# A helical minibinder on the lipoprotein GfcB

## The starting design and its site

The starting design is a 68-residue minibinder that rests its first and third helices against the group 4 capsule polysaccharide lipoprotein GfcB (YjbF) of Insolitispirillum peregrinum. All structures and outcomes described here are computed predictions, and none comes from an experiment.

Target sequence: MVISRRAFLAPLSGLMLSGCLSDNLQRLGRASEIITGNSGQAYDPQQARQLPYASMDVKLGISMQSLVILASVEGETLHWLTADKVTLSTRQGRVMATSGFPEDLLKTLPWGDDPILQRSPARGQTLRQIDLHYRSLYGLVVESDWEEQGLETVDTYGEVRTLNKVVERCRCRRFDWDFENTFWRDQRGFVWHSVQYFSPTAPPLQMRILKPYQG

Starting binder sequence: MSLYELYKEELEAVKDVLKNFLEKIGVSEEEINSINDGLEEALKEAPENYSEIIEVARKIFIEAQKRQ

Predicted complex (target, then binder):
Amino acid sequence: MVISRRAFLAPLSGLMLSGCLSDNLQRLGRASEIITGNSGQAYDPQQARQLPYASMDVKLGISMQSLVILASVEGETLHWLTADKVTLSTRQGRVMATSGFPEDLLKTLPWGDDPILQRSPARGQTLRQIDLHYRSLYGLVVESDWEEQGLETVDTYGEVRTLNKVVERCRCRRFDWDFENTFWRDQRGFVWHSVQYFSPTAPPLQMRILKPYQG
Amino acid sequence: MSLYELYKEELEAVKDVLKNFLEKIGVSEEEINSINDGLEEALKEAPENYSEIIEVARKIFIEAQKRQ
């Protein structure tokens, strides 16, 4: 098999099928219509949690919040869809890939264990490999230094939770890219809230679970 | 620009990360140099195999972690 830079096309194929994408866009459109009515917010979180879909709130940098729904599951990977036809692919709350941004995260491959994926203590250093649409860069290694910063009370849309704040300080040496991901996990390691970077040219994604996927 | 030159900077970063980690866990400089020279020679000989070369680096890292 010839090895090439074709890996960036793989995240799109799972959701580019016209029937699956159209059905999920209709589902998201109906959900948005039901919950949109709050003049100070894009939607009513209480109503969104009552919908029969796993869902989360996503904000890109300083943009408005967007409701996203779980469109499909592939093994342990959850594919979330926005009304703008952007897809976020996550595992255990870590963003593994994106589709539909100008500069997508094409692939994430942990080198060994990852505290978020394993729901394990977040300490020491870990590595992961990423592929970026940005400049067509493949096989980049990201160094992560972990720090648990202790318990905080966090409002998770009508329920106040005590969550452990975990910071992942990341470095990609290829072009001197330093960034910081933050995860707020419960005692079982479930990520209710996070702030994650996916590309050197994009603002961070702020994500808050509205209705968790229940397997 | 040659395919080798396209991937050269990416591989240099990988080699730096491997060296930094392997030094911390006590791998000898001789073994680190052998690993990194091997990755470099593989890229020079067959730069189209960059994806496989990086997978070798990943496996080396994972195996080295088990030595801790």
């Amino acid at each position: 098999m010839v090895i090439s830079r074709r890996a960036f096309l793989a995240p799109l194929s799972g959701l580019m099928l016209s029937g699956c994408l159209s059905d999920n866009l209709q589902r998201l459109g109906r959900a948005s219509e039901i919950i949109t009515g709050n003049s100070g917010q894009a939607y009513d979180p209480q109503q969104a949690r009552q919908l029969p879909y796993a869902s989360m709130d996503v904000k890109l940098g300083i943009s408005m919040q967007s409701l996203v729904i779980l469109a499909s599951v592939e093994g342990e990977t959850l594919h979330w869809l926005t009304a703008d036809k952007v897809t976020l692919s996550t595992r255990q709350g870590r963003v593994m890939a994106t589709s539909g941004f100008p500069e997508d995260l094409l692939k994430t491959l942990p080198w060994g264990d990852d505290p978020i994926l394993q729901r394990s203590p977040a300490r020491g250093q870990t590595l992961r490999q990423i592929d970026l649409h940005y400049r067509s860069l493949y096989g980049l290694v990201v160094e992560s230094d972990w720090e648990e910063q202790g318990l905080e009370t966090v409002d998770t849309y009508g329920e106040v939770r005590t969550l452990n704040k975990v910071v992942e300080r990341c470095r990609c040496r290829r072009f001197d890219w330093d960034f910081e991901n933050t995860f707020w996990r419960d005692q079982r390691g479930f990520v209710w809230h996070s702030v994650q970077y996916f590309s050197p040219t994009a603002p961070p994604l702020q994500m808050r679970i509205l209705k968790p996927y229940q397997g | 620009m040659s395919l080798y030159e396209l991937y050269k900077e990416e591989l240099e970063a990988v080699k730096d990360v491997l060296k930094n980690f392997l030094e911390k866990i006590g791998v000898s400089e001789e073994e680190i140099n052998s690993i990194n020279d091997g990755l470099e020679e593989a890229l020079k000989e067959a730069p189209e195999n960059y994806s496989e070369i990086i997978e070798v680096a990943r496996k080396i890292f994972i195996e080295a972690q088990k030595r801790q």

The site combines strands with the loops that carry the target's Trp111, Arg173 and Arg174. On binder helix 1, Glu9 and Glu10 form salt bridges with the target's Arg174, Ala13 lies against both arginines, and Val17 meets the target's Leu127, Val141, Glu143 and Arg173. On helix 3, Arg58, Phe61 and Ile62 gather around the target's Trp111, Ile54 touches its Gln129, and Tyr50 hydrogen-bonds to the backbone of its Gly139.

Each variant carries one substitution in the binder and is compared with the template, the best design up to that point.

## Helix 3 and the target's Trp111

Arg58Met scores below the starting design. The binder's arginine lies against the target's Leu109 and Trp111 and hydrogen-bonds to the backbone of Pro110. Methionine preserves the packing but cannot donate that bond, and the link from the binder's Tyr50 to the target's Gly139 also disappears. The arginine's polar tip therefore seems to contribute something that a nonpolar chain cannot.

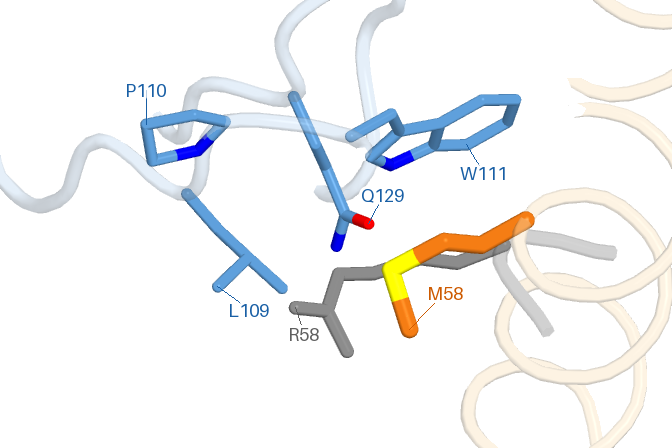
Arg58Met is shown beside the target's Leu109, Pro110 and Trp111, with the old side chain in gray, the new one in orange and target residues in blue. In every panel, a dashed line is a polar contact in that particular model; the description keeps to bonds found in a majority of the models.

Ala57Leu also scores below the template. Alanine only grazes the target's Trp111, whereas leucine rests against it, and the binder's Phe21 gains contact with the target's Gln125 and Leu127. However, Tyr50 of the binder again loses its hydrogen bond. The added bulk may disturb the seating of helix 3 enough to outweigh the new packing.

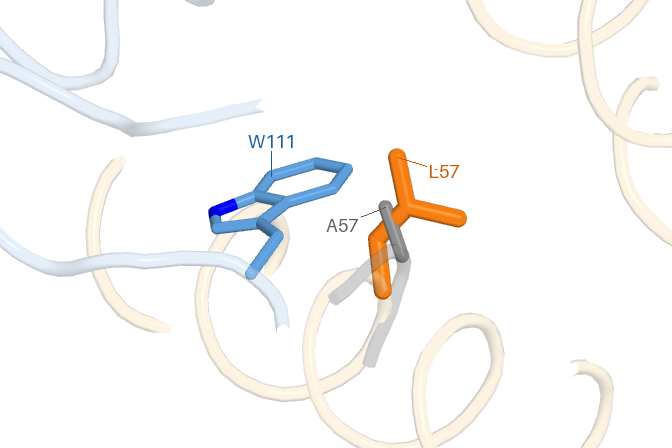
Ala57Leu is shown with the target's Trp111.

With Ile54Met, the design scores above the template. Isoleucine packs only against the target's Gln129, while methionine reaches Trp111 and Gly139 as well, and the binder's Ala57 now settles against Trp111. A long, flexible side chain plausibly follows this surface better than one that branches next to the backbone. This variant becomes the template.

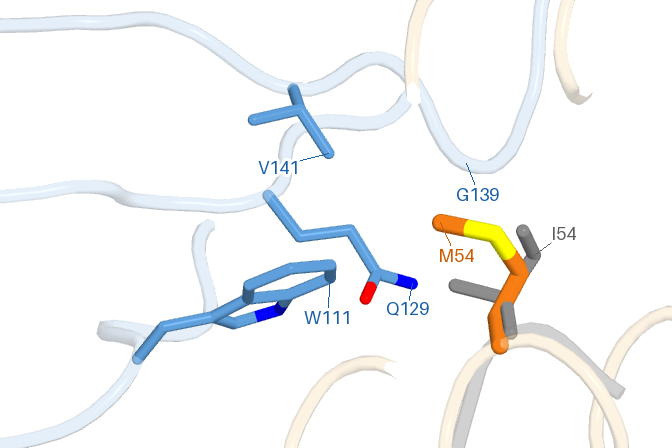
Ile54Met is shown among the target's Trp111, Gln129, Gly139 and Val141.

Met54Ala scores far below the new template. A methyl group scarcely reaches the target's Trp111 and Gln129, contact with Gly139 is gone, and the binder's Ala57 no longer packs on the tryptophan. The result suggests that position 54 has a space to fill, so methionine stays.

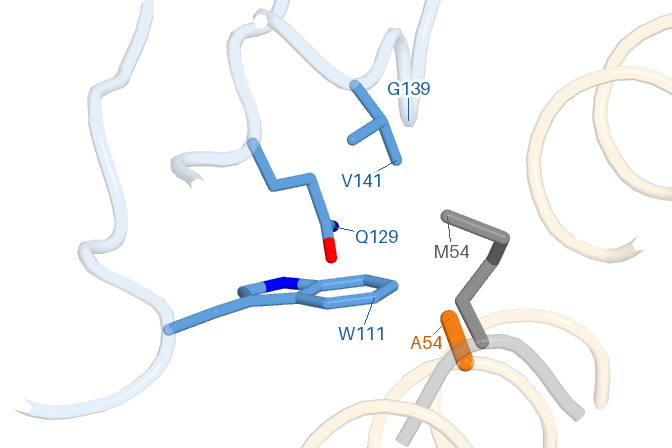
Met54Ala is shown with the target's Trp111, Gln129, Gly139 and Val141.

## Where the helices meet Leu127 and Trp111

Val17Tyr scores about level with the template. The binder's valine sits on the target's Leu127, Val141 and Glu143. Tyrosine keeps Leu127 but otherwise lies against Trp111, Gln125 and Thr126. Meanwhile the binder's Val14, Met54 and Phe61 lose contact with the target's Val141, Trp111 and Leu127, respectively. Gains and losses appear to cancel, and valine is retained.

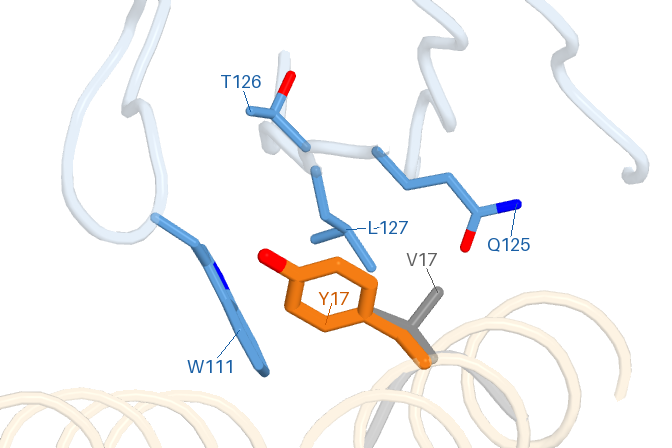
Val17Tyr is shown near the target's Trp111, Gln125, Thr126 and Leu127, with the old binder laid onto the new pose.

Arg58Val falls far below the template. The prediction gives no reliable placement of the binder, so new contacts cannot be described. Valine has neither the length that arginine lays along the target's Leu109 and Trp111 nor a donor for the Pro110 backbone. Losing both could explain a steeper drop than methionine causes, although the two were tested on different templates.

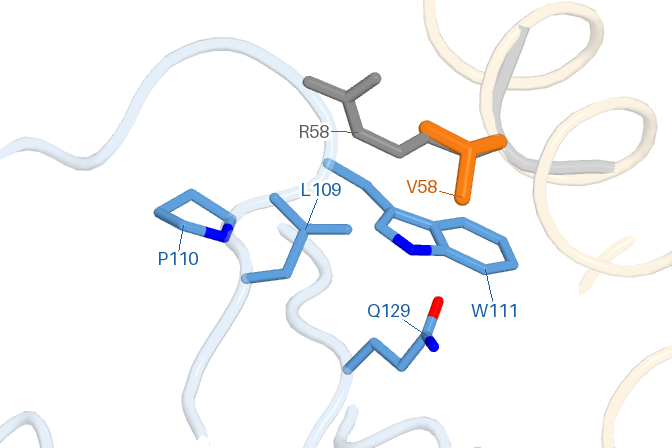
Arg58Val is shown by the target's Leu109, Pro110 and Trp111, with the variant laid onto the earlier design's pose.

## Helix 1 and the target's Arg174

Glu10Ile scores far below the template. The binder's glutamate forms a salt bridge with the target's Arg174, while isoleucine only brushes that arginine, Tyr138 and Gly139. A charge pair is removed with little packing in return, which probably accounts for the drop.

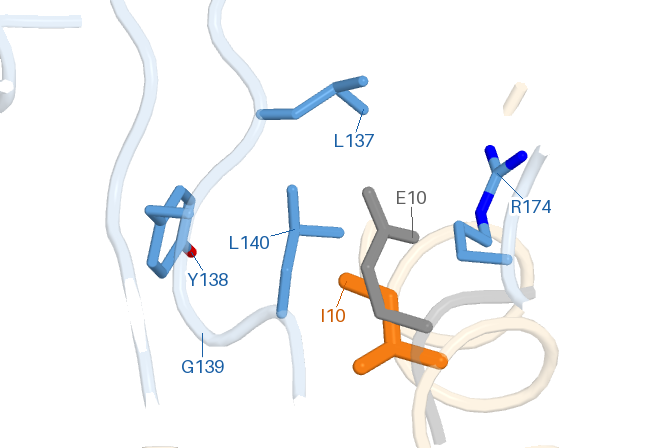
Glu10Ile is shown with the target's Tyr138, Gly139, Leu140 and Arg174.

Glu10Tyr comes in below the template. The ring does make contact with the target's Tyr138, Leu140 and Arg174, but the salt bridge is absent, as is the hydrogen bond from the binder's Tyr50 to the target's Gly139. Aromatic packing seems to compensate only partly for the charge, and glutamate remains in the template.

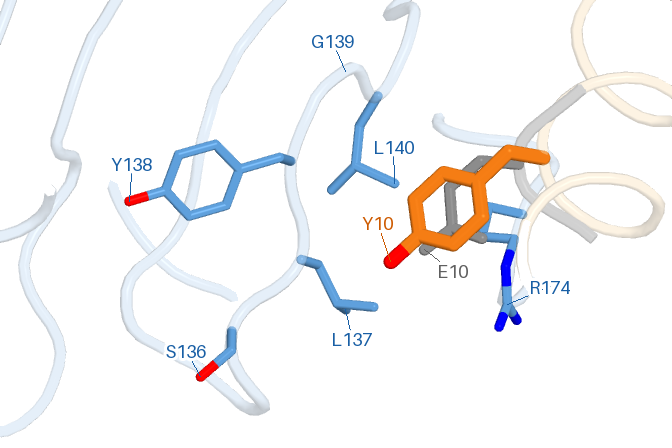
Glu10Tyr is shown beside the target's Tyr138, Leu140 and Arg174.

## The nonpolar patch and its polar border

Phe61Leu scores above the template. Both binder side chains pack against the target's Trp111 and Leu127, so the contacts do not explain the gain. Leucine may simply fit between them more comfortably than a rigid ring. It is carried forward together with Met54.

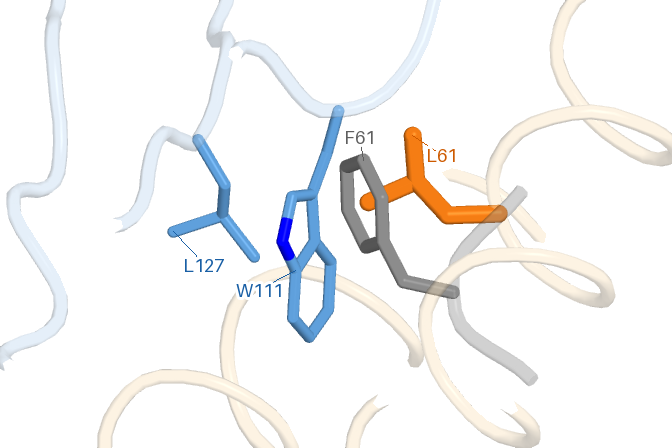
Phe61Leu is shown with the target's Trp111 and Leu127.

Tyr7Thr scores far below this template. Threonine actually packs on the target's Arg174, which the tyrosine hardly touches, and so does the binder's Glu10. Yet Glu10 leaves the target's Leu140, and the binder's Leu6 loses both its packing and a backbone hydrogen bond with Arg174. Tyrosine may act indirectly by supporting the start of helix 1, a role for which threonine, small and a poorer helix former, would be less suited.

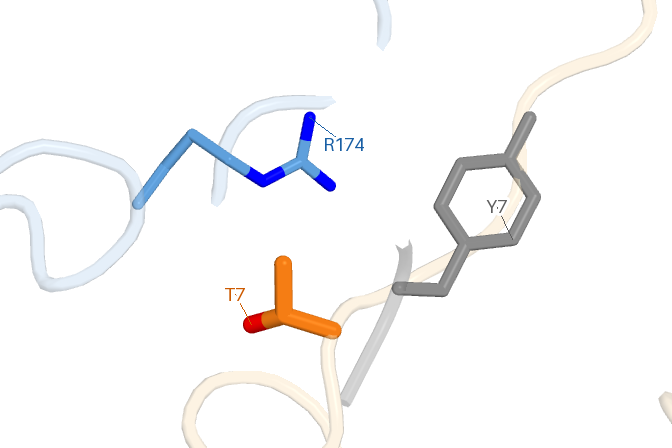
Tyr7Thr is shown next to the target's Arg174.

Met54Ile, which restores the original residue with Leu61 now present, scores below the template. Either side chain touches the target's Trp111, but the binder shifts. Its Glu9 exchanges contact with the target's Arg173 for a salt bridge to Arg174. Its Glu10 and Ala13 also pack against Arg174, while Leu6 loses its hold there. Methionine is thus preferred in both backgrounds, perhaps because its shape affects how the whole binder sits.

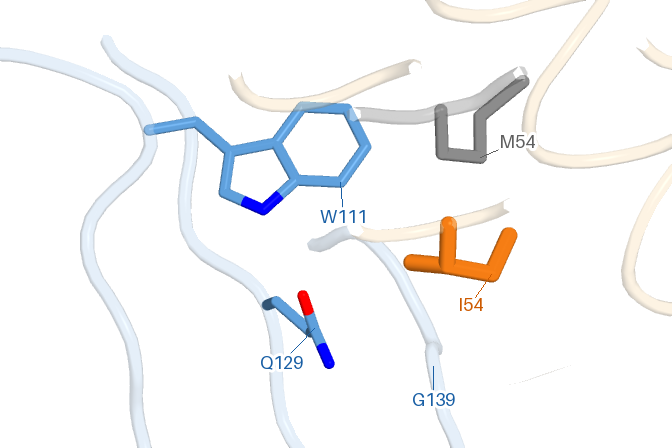
Met54Ile is shown with the target's Trp111, Gln129 and Gly139.

## Helix 1 along the target's Val141

Val14Trp lands far below the template. The binder's valine nestles against the target's Trp111 and Val141, and with tryptophan the complex has no dependable predicted arrangement. The likely reason is that an indole is too large for the space between the helix and the target.

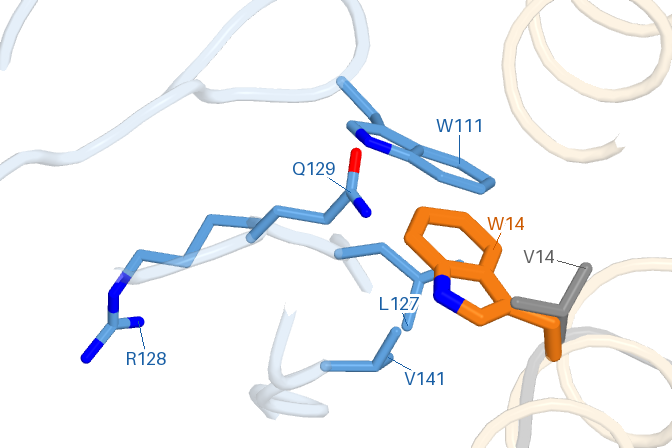
Val14Trp is shown near the target's Trp111, Leu127 and Val141, with the variant laid onto the earlier design's pose.

Glu10Asp scores above the template. Glutamate lies on the target's Leu140 and Val141 while pairing with Arg174. Aspartate, one methylene shorter, gives up Leu140 but keeps the salt bridge, packs against Val141 and Arg174, and hydrogen-bonds to the Val141 backbone. The binder's Tyr7 now packs on that arginine and Tyr50 hydrogen-bonds to it, although Leu6 loses its contacts there.

The shorter acid appears to place its carboxylate where it can serve both a charged side chain and a backbone amide, which neither isoleucine nor tyrosine could do. Asp10 joins Met54 and Leu61 in the template.

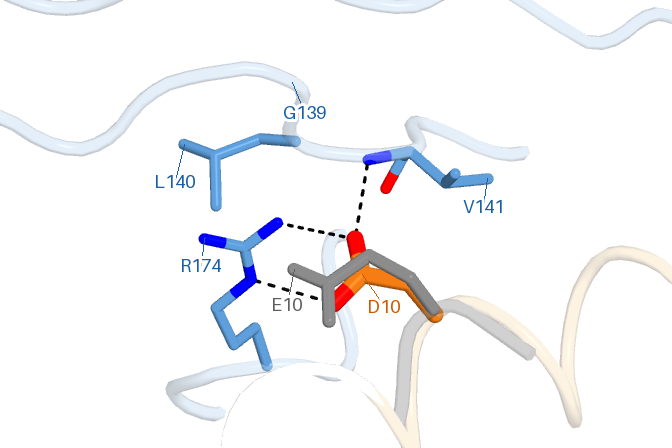
Glu10Asp is shown with the target's Leu140, Val141 and Arg174.

Val14Leu scores far below the updated template. Leucine still touches the target's Trp111 but loses Val141, and the binder moves. Its Asp10 loses the backbone hydrogen bond, Tyr7 leaves the target's Arg174, and Glu9 leaves Arg173. New contacts from the binder's Glu9 and Ala13 to the target's Arg174, and from Val17 to Glu143, do not make up the difference. Taken with the tryptophan result, this suggests a space too tight for even one more carbon.

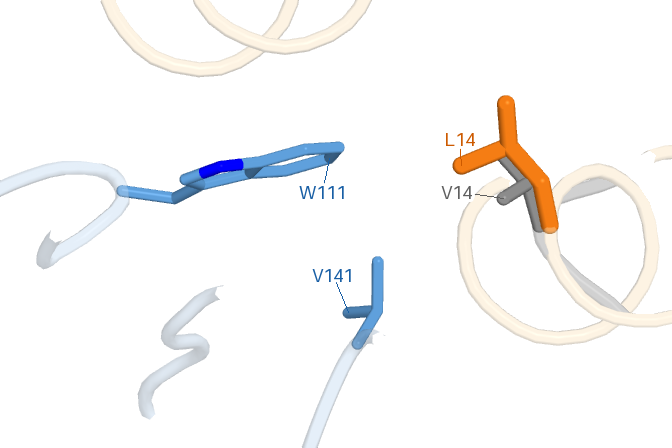
Val14Leu is shown with the target's Trp111 and Val141, with the old binder laid onto the new pose.

## The helix 3 face opposite Trp111

Ala57Trp scores below the template. The binder's alanine already packs on the target's Trp111, and the larger ring finds no additional partner. The binder's Asp10 also loses its hydrogen bond to the target's Val141. As with leucine at position 57, extra bulk coincides with a lost polar contact elsewhere, suggesting that it nudges the binder out of place. Alanine is kept.

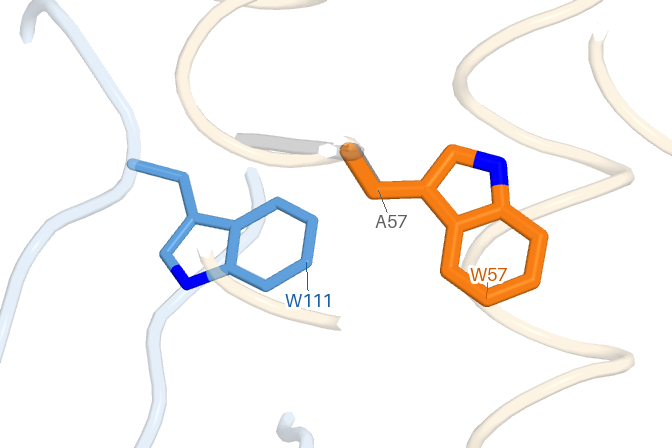
Ala57Trp is shown against the target's Trp111.

## The resulting interface

The best design overall combines Ile54Met, Phe61Leu and Glu10Asp. It scores far above the starting design, and its interface is predicted with confidence.

Final binder sequence: MSLYELYKEDLEAVKDVLKNFLEKIGVSEEEINSINDGLEEALKEAPENYSEIMEVARKILIEAQKRQ

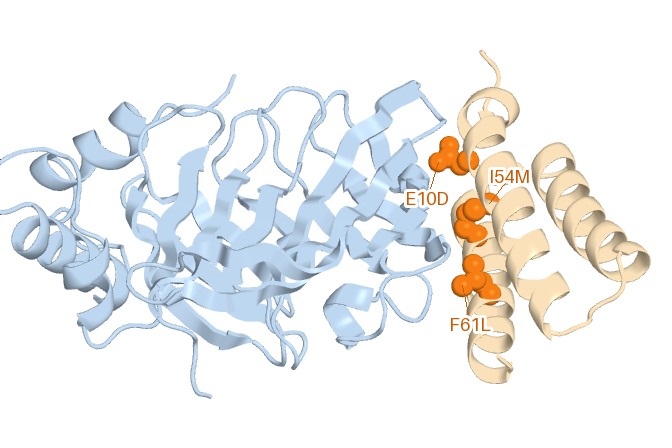
The whole final complex is shown with the target in pale blue, the binder in pale orange and the side chains that differ from the start as orange spheres.

The predictions favor a closely fitted nonpolar surround for the target's Trp111, supplied by the binder's Val14, Met54, Ala57, Arg58 and Leu61. Position 54 does best with a long, unbranched chain, 61 with leucine in preference to phenylalanine, and 14 and 57 with small residues. Position 17, on the target's Leu127, accepts valine or tyrosine about equally.

Around this patch, the models favor polar groups that reach the target's backbone. The binder's Arg58 bonds to Pro110, and its Asp10 bonds to Val141 while pairing with Arg174. Tyr7 and Tyr50 of the binder also meet that arginine, and Tyr50 bonds to the target's Gly139. The binder's Asp16, Asn20 and Gln65 add polar links to the target's Arg173, Gln125 and Asp113, respectively, though their contributions are untested.

The predictions argue against enlarging binder positions 14 or 57, shortening 54, removing the charge at 10 or 58, and replacing Tyr7 with threonine. On this surface, added contact is not expected to help binding if it displaces the hydrogen bonds around it.